# Tuning a minibinder against tRNA-specific adenosine deaminase

The target is tRNA-specific adenosine deaminase, an enzyme that converts adenosine to inosine in tRNA.

Target sequence: MHKEFTSKDYYFMELALKQAELAFEEDEVPVGAVLVSPEGEVIAEKRNQMLRLCDPTAHAEILALREGAKKLGNYRLLGCKLYVTLEPCAMCAYAMVLARIEELIYATSDPKTGACGSLYNLLQDSRLNHQVMIRKNLCADKSQAILKKFFQQKR

Starting binder, 87 residues: GRLGLSETDLNFIAKMVLEGEPIPKDLLGRHMPQPKTKADLLALLRAALAEYEGRSPELAAVLREAIAAVEAFEGDSAAEYYAERRR

Structure prediction before any mutation:
């Protein structure tokens, strides 16, 4: 039987979930992201900081891709994998295409704004110069719980 | 614990060893060198087992399984163990 996720995949998503919890504590939409090198090492751990940075594009994914590019000295992040607690929006999906990452793994779908399988799929559009592999539903219940709790508190 | 690794961290480590996945440096932290040899892997796993054997039956079971897998490997290199185990 072919295994969908390894223990390493779970470990990286747990790191992303911890970032989502920190965002929750900072009154940011609780999304976390972890960027992993081709060698399997963590390069960046980031969370939503739109309020803190006063920047509507300061999504976990964008911050992780920027830090990864800086650390590796290359805006092309070939072979890297990005673990995200919520399905990326169109902005972040296209940022991944520009960064040339190998694979996106996300915890829970976003039916309202998701651009990686829900509304559309920018990562697998064959018209683009690069496609990103997708695996989904890794730790979905835990991510959903954090998000539901956050938005319930905001009512 | 005495290793500076939580029960959760050790559970990930034991499972990664069983799956043939090298342990990420971040998981080991700054205080623990990456195991480079079979002996290094066994030392880490056995120290963890000694600490948790009476505290966590589930972790102890996974650690014993990981130890057995590493002991069965006939080489001396951790990298070769992971590569062979992944096959």
């Amino acid at each position: 039987m072919h295994k969908e996720f390894t223990s390493k995949d779970y470990y990286f998503m747990e790191l992303a979930l911890k970032q989502a919890e920190l965002a929750f504590e900072e009154d940011e939409v609780p999304v976390g992201a972890v960027l992993v090198s081709p060698e399997g090492e963590v390069i960046a751990e980031k969370r939503n900081q739109m309020l803190r940075l006063c920047d509507p594009t300061a999504h976990a994914e964008i911050l992780a891709l920027r830090e990864g590019a800086k650390k590796l000295g290359n805006y092309r992040l070939l072979g890297c994998k990005l673990y995200v607690t919520l399905e990326p929006c169109a902005m972040c999906a296209y940022a991944m295409v520009l960064a040339r990452i190998e694979e996106l793994i996300y915890a829970t779908s976003d039916p309202k704004t998701g651009a990686c399988g829900s509304l559309y799929n920018l990562l697998q559009d064959s018209r683009l110069n690069h496609q990103v592999m997708i695996r989904k539903n890794l730790c979905a219940d835990k991510s959903q719980a954090i998000l539901k709790k956050f938005f319930q508190q905001k009512r | 614990g005495r290793l500076g690794l939580s029960e959760t961290d050790l559970n990930f480590i034991a499972k990664m060893v069983l799956e043939g996945e090298p342990i990420p440096k971040d998981l080991l932290g700054r205080h623990m060198p990456q195991p480079k040899t079979k002996a290094d892997l066994l030392a880490l796993l056995r120290a963890a087992l000694a600490e948790y054997e009476g505290r966590s039956p589930e972790l102890a079971a996974v650690l014993r399984e990981a130890i057995a897998a590493v002991e069965a490997f006939e080489g001396d290199s951790a990298a070769e163990y992971y590569a062979e185990r992944r096959r």

The target's site includes helical residues Ser7, Lys8, Tyr10, Tyr11 and Phe12, loop residues Glu41 and Val42, and strand residue Glu45. All structures and binding effects here come from computation rather than experiment. Each candidate makes substitutions in the binder, starting from the best design so far.

## Candidate 1

Problem: Is the p.Pro24Phe, p.Asp26Ile variant predicted to bind more tightly than the starting design?

Solution: No; predicted binding is far weaker. In the binder's original loop, Pro24 rests against target Lys8, Tyr11 and Phe12, while Asp26 hydrogen-bonds to Tyr11. The variant has no reliable pose; losing proline's rigidity or aspartate's hydrogen bond may be why.

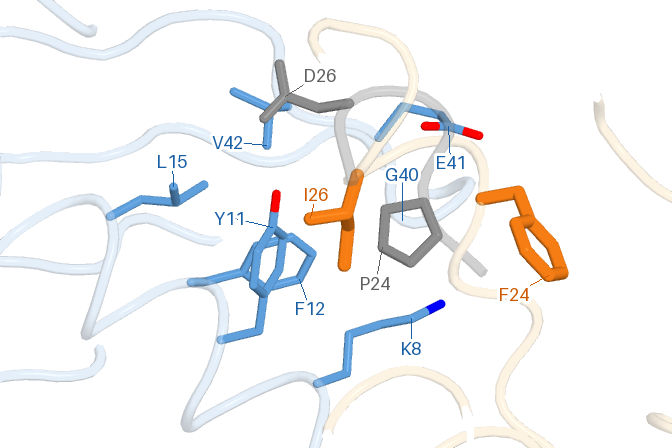
Substitutions p.Pro24Phe and p.Asp26Ile are overlaid on the earlier pose near target Tyr11 and Phe12, with old side chains gray, new ones orange and target residues blue. In every panel, a dashed line is a polar contact in that particular model; the text counts only contacts that most of the models share.

## Candidate 2

Problem: Is the p.Met16Tyr, p.Asp26Leu, p.Leu27Val variant predicted to be the better binder?

Solution: No, it is predicted to be far worse, and its placement is uncertain. The binder's helical Met16 and loop residues Asp26 and Leu27 all meet target Tyr11. Reshaping three neighbors of that ring could spoil the fit.

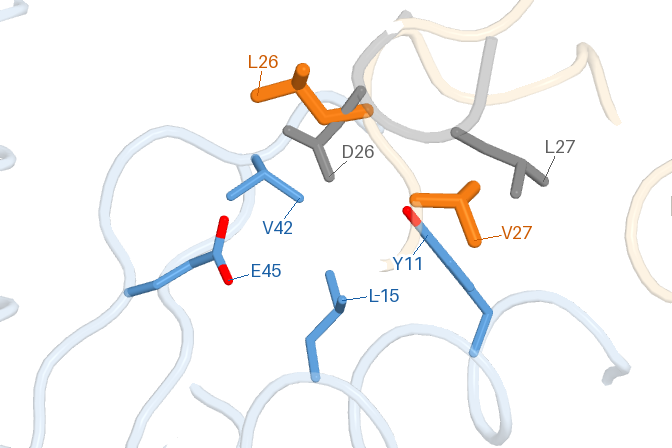
The overlay shows p.Asp26Leu and p.Leu27Val near target Tyr11 and Val42.

## Candidate 3

Problem: Should I worry that p.Glu21Tyr with p.Asp26Met might wreck binding?

Solution: Yes, binding is predicted to worsen greatly, with no dependable pose. Tyrosine cannot reproduce the salt bridge from binder loop residue Glu21 to target Lys8, and methionine poorly replaces Asp26 as a hydrogen-bond partner for target Tyr11.

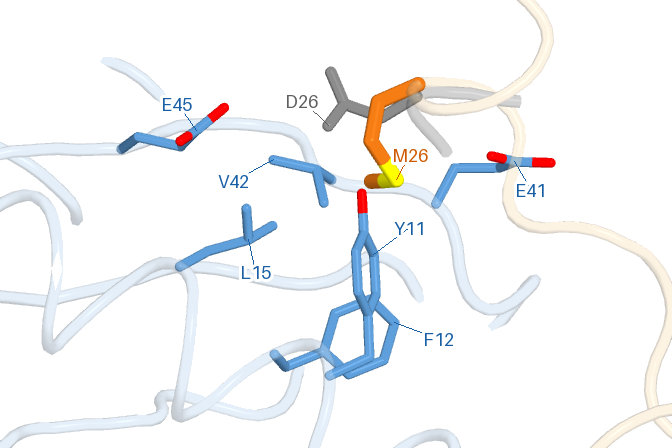
The overlay shows p.Asp26Met near target Tyr11, Val42 and Glu45.

## Candidate 4

Problem: Briefly: p.Lys15Ser, p.Glu19Val, p.Glu21Leu and binding?

Solution: They severely impair predicted binding. On the binder's first helix, Lys15 only grazes target Ser7, but Glu19 hydrogen-bonds to its side chain and backbone. Nonpolar replacements can supply neither those bonds nor Glu21's salt bridge, perhaps explaining why no convincing pose emerges.

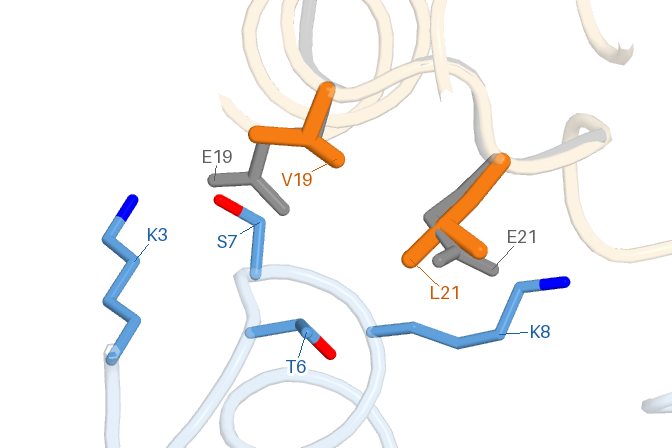
The overlay shows p.Glu19Val and p.Glu21Leu near target Ser7 and Lys8.

## Candidate 5

Problem: I'm curious: do p.Pro24Ile and p.Asp26Glu leave the target bound more firmly?

Solution: No, far less firmly in the prediction, with the new contacts uncertain. Isoleucine lacks the ring that binder Pro24 sets against target Tyr11 and Phe12. Glutamate lengthens position 26 while keeping a negative charge that target Glu45 may repel.

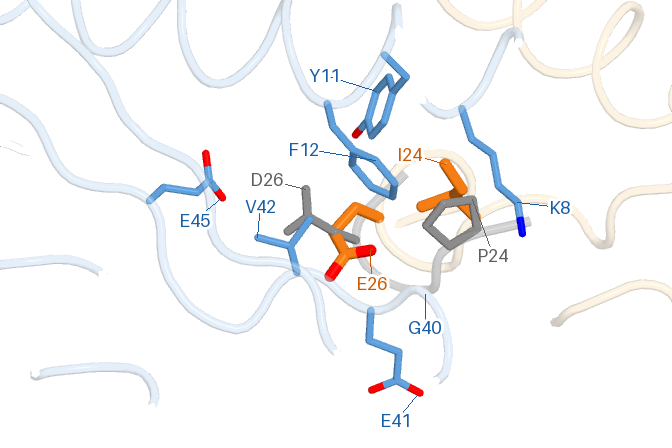
Substitutions p.Pro24Ile and p.Asp26Glu appear with target Tyr11, Phe12 and Glu45.

## Candidate 6

Problem: Does the p.Glu19Arg, p.Glu21Ser variant bind more tightly than the best design so far?

Solution: No; computed binding is much weaker, without a trustworthy pose. The binder gives up the carboxylates that engage target Ser7 and Lys8, and arginine may bring an unwelcome positive charge near that lysine.

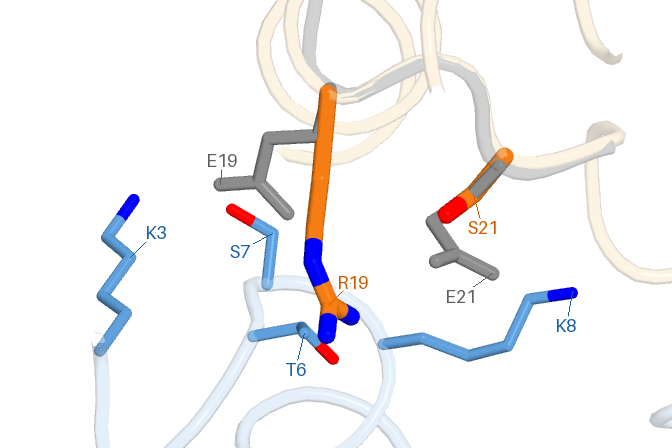
The overlay shows p.Glu19Arg and p.Glu21Ser near target Ser7 and Lys8.

## Candidate 7

Problem: Is the p.Phe12Arg, p.Lys15Ile, p.Met16Ile variant predicted to be the better binder?

Solution: No, it is predicted to be much worse and cannot be placed reliably. Binder Phe12 lies against target Tyr10 and Tyr11, and binder Met16 against target Ser7, Lys8 and Tyr11. Adding charge and branching may disrupt this hydrophobic helix face.

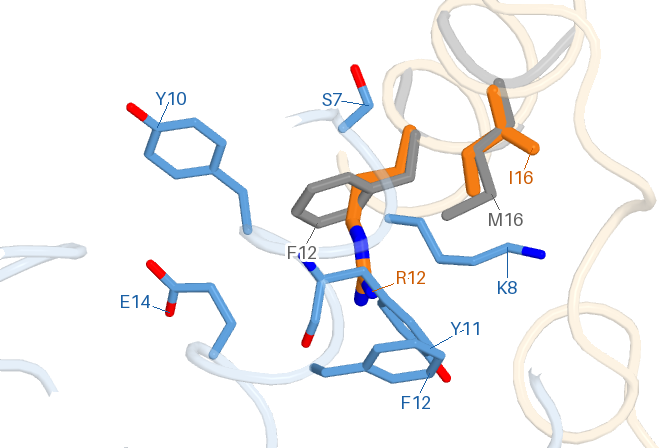
The overlay shows p.Phe12Arg and p.Met16Ile near target Tyr10 and Tyr11.

## Candidate 8

Problem: Should I worry that p.Lys15His with p.Pro24Trp might wreck binding?

Solution: Yes, predicted binding falls sharply, leaving the pose unresolved. Binder Lys15 makes little contact, whereas Pro24 nestles against target Lys8, Tyr11 and Phe12. Tryptophan may be too bulky there, though its effect is not isolated.

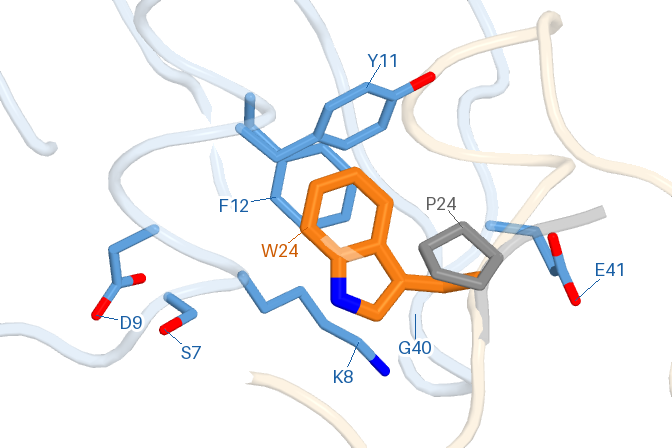
The overlay shows p.Pro24Trp near target Lys8, Tyr11 and Phe12.

## Candidate 9

Problem: Briefly: p.Lys25Arg, p.Asp26Thr and binding?

Solution: They improve predicted binding, and both are carried forward. Binder Arg25 retains lysine's packing and backbone hydrogen bond with target Glu41. Thr26 still touches target Val42 and hydrogen-bonds to Tyr11, now through its backbone too. Threonine plausibly helps by removing the negative charge near target Glu45 while staying polar, unlike the isoleucine, leucine and methionine tried earlier.

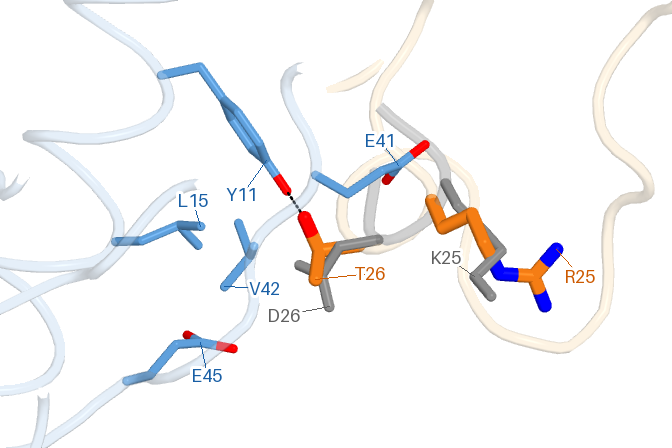
Substitutions p.Lys25Arg and p.Asp26Thr appear with target Tyr11, Glu41 and Glu45.

## Candidate 10

Problem: I'm curious: do p.Phe12Leu and p.Ile23Glu leave the target bound more firmly than the best design so far does?

Solution: No, far less firmly in the model, with no credible pose. Leucine may cover target Tyr10 and Tyr11 less well than phenylalanine. Binder loop residue Ile23 just brushes target Glu41, which could repel a glutamate there.

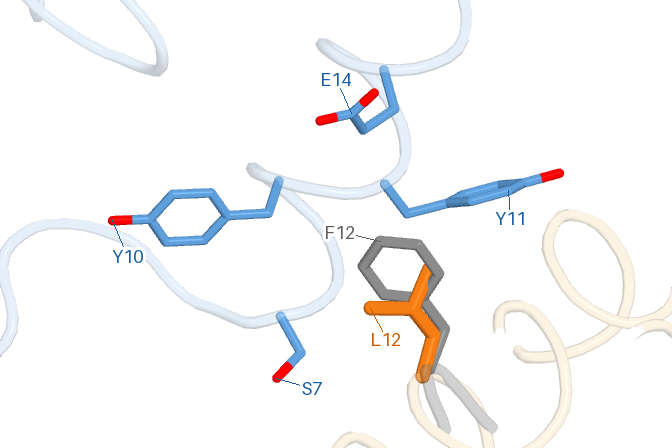
The overlay shows p.Phe12Leu near target Tyr10 and Tyr11.

## Candidate 11

Problem: Does the p.Glu21Asp, p.Asp40Glu variant bind the target more tightly?

Solution: Yes, it is predicted to bind more tightly, and both substitutions stay. The shorter Asp21 leans against target Lys8 instead of forming a salt bridge. Binder position 40, in the second helix, has no lasting target contact before or after. These contacts do not explain the gain.

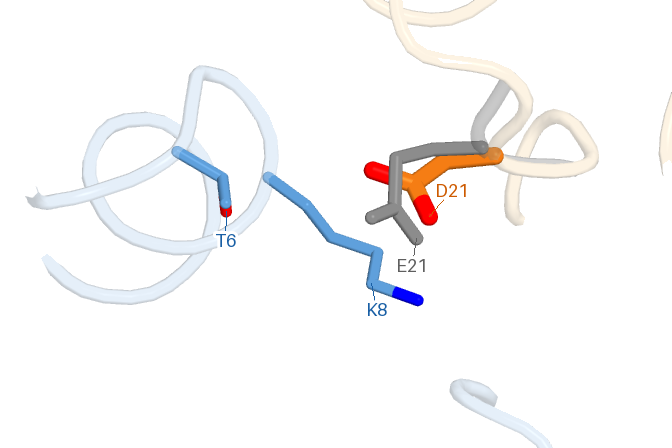
Substitution p.Glu21Asp appears with target Thr6 and Lys8.

## Candidate 12

Problem: Is the p.Ile23Pro, p.Arg25Lys variant predicted to be the better binder?

Solution: No, it is predicted to be comparable, so neither substitution is kept. Binder position 23 loses only a glancing contact with target Glu41. Lys25 preserves arginine's packing and hydrogen bond with Glu41, a bond made by the binder's backbone.

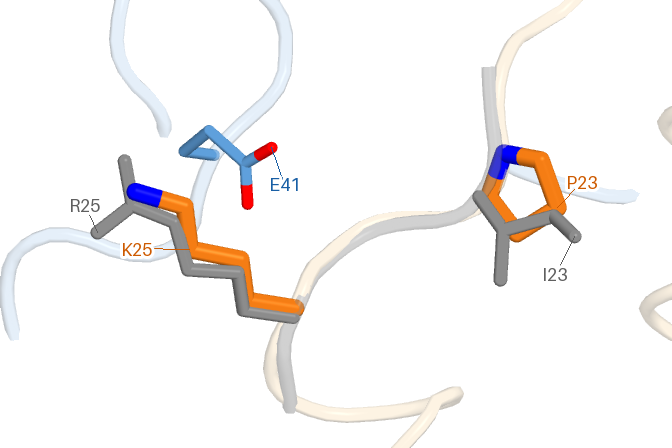
Substitutions p.Ile23Pro and p.Arg25Lys appear with target Glu41.

## Candidate 13

Problem: Should I worry that p.Asp21Glu, p.Ile23Arg and p.Leu27Phe might wreck binding?

Solution: Yes, binding is expected to be far worse, and the pose is uncertain. The variant undoes a retained substitution beside target Lys8 and adds charge to the binder's loop. Binder Leu27 touches target Tyr11 and hydrogen-bonds to it through the backbone, an arrangement phenylalanine might crowd.

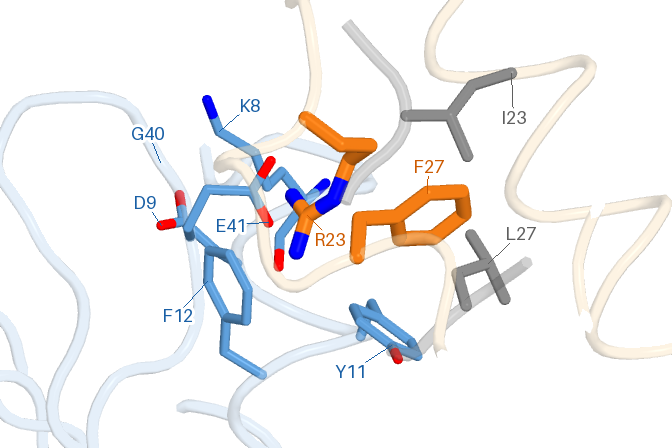
The overlay shows p.Ile23Arg and p.Leu27Phe near target Tyr11 and Glu41.

## Candidate 14

Problem: Briefly: p.Met16Tyr, p.Glu19Gly, p.Asp21Ser and binding?

Solution: They greatly impair modelled binding, and no clear pose results. Glycine removes the side chain that hydrogen-bonds to target Ser7 and may loosen the binder's helix. The other substitutions alter two residues touching target Lys8.

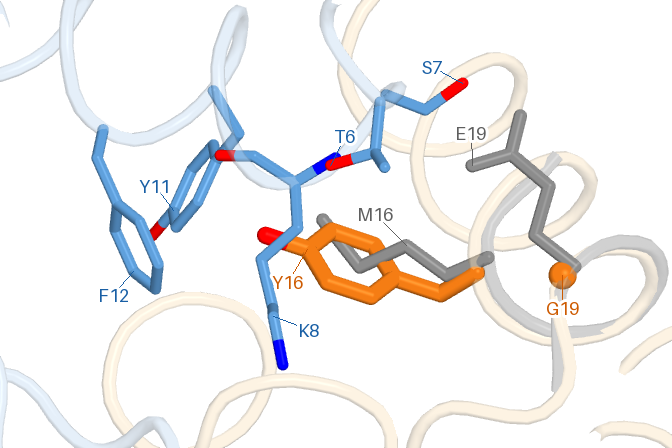
The overlay shows p.Met16Tyr and p.Glu19Gly near target Ser7, Lys8 and Tyr11.

## Candidate 15

Problem: I'm curious: do p.Met16Leu, p.Glu19Arg and p.Pro24Ala leave the target bound more firmly?

Solution: No, less firmly in the prediction, and the binder sits differently. Leu16 keeps contact with target Tyr11 but loses Ser7 and Lys8. Arg19 hydrogen-bonds to target Tyr11 instead of Ser7, and Ala24 loses proline's packing against target Tyr11 and Phe12.

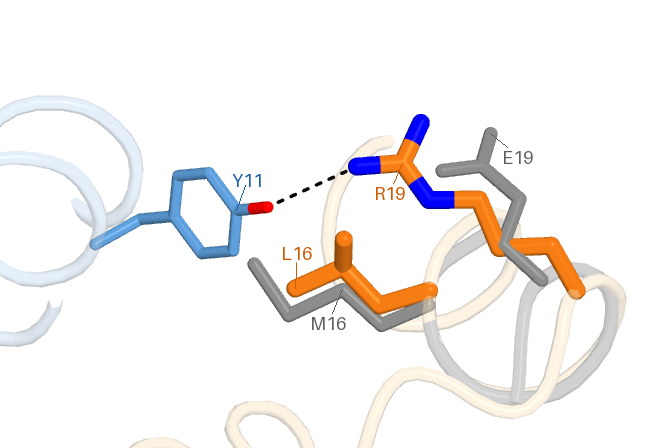
Substitutions p.Met16Leu and p.Glu19Arg appear with target Tyr11, the old binder overlaid on the new pose.

## Candidate 16

Problem: Does the p.Ile23Pro, p.Met32Arg, p.Arg85Ile variant bind more tightly than the best design so far?

Solution: Yes, predicted binding is tighter, and all three are carried forward. Binder position 23 loses its faint contact with target Glu41, while positions 32 (loop) and 85 (fourth helix) make no persistent target contact in either design. The contacts leave the gain unexplained. Proline might stiffen the loop, but it brings no evident benefit in candidate 12.

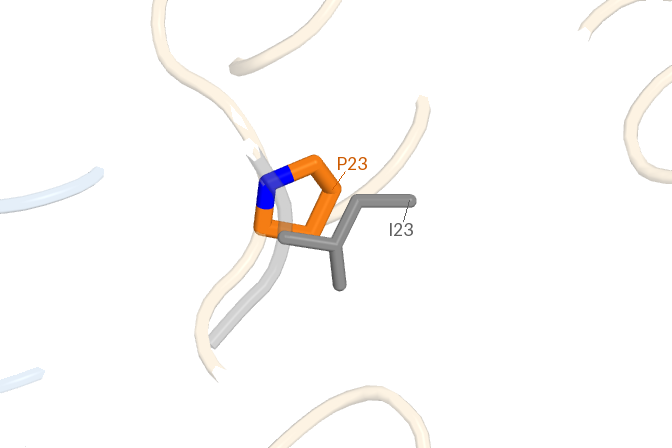
Substitution p.Ile23Pro appears with no target residue close enough to draw.

## Candidate 17

Problem: Is the p.Glu19Phe, p.Asp21Thr variant predicted to be the better binder?

Solution: No, it is predicted to be far worse, with no reliable placement. Phenylalanine cannot make binder Glu19's hydrogen bonds to target Ser7, and threonine removes the negative charge beside target Lys8. Either loss could contribute.

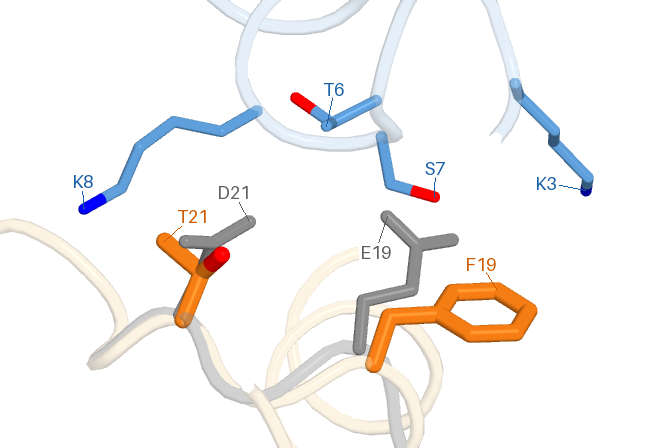
The overlay shows p.Glu19Phe and p.Asp21Thr near target Ser7 and Lys8.

## What this target wants

Candidate 16 is the best overall, predicted to bind far better than the start, with a confidently modelled interface. It carries p.Glu21Asp, p.Ile23Pro, p.Lys25Arg, p.Asp26Thr, p.Met32Arg, p.Asp40Glu and p.Arg85Ile.

Final binder: GRLGLSETDLNFIAKMVLEGDPPPRTLLGRHRPQPKTKAELLALLRAALAEYEGRSPELAAVLREAIAAVEAFEGDSAAEYYAEIRR

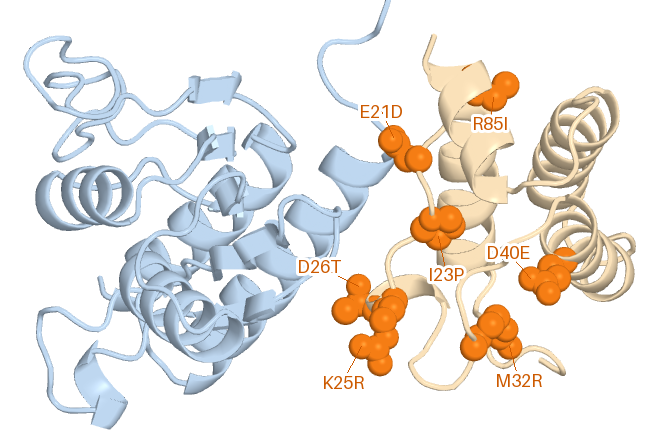
The final complex shows the target in pale blue, the binder in pale orange and side chains changed from the start as orange spheres.

The predictions favor surrounding target Tyr11 with the binder's nonpolar Phe12, Met16, Pro24 and Leu27. They also favor Glu19 for hydrogen bonding to target Ser7, a short acidic residue at 21 beside target Lys8, and a small, neutral hydrogen-bonding residue at 26. The backbones of binder Pro22 and Arg25 engage target Lys8 and Glu41, respectively, and lysine makes the same contacts at 25.

The predictions disfavor designs that replace Glu19, reshape those nonpolar residues, or put an acidic or purely hydrophobic side chain at 26. Because every candidate combines substitutions, these preferences for single positions remain inferences.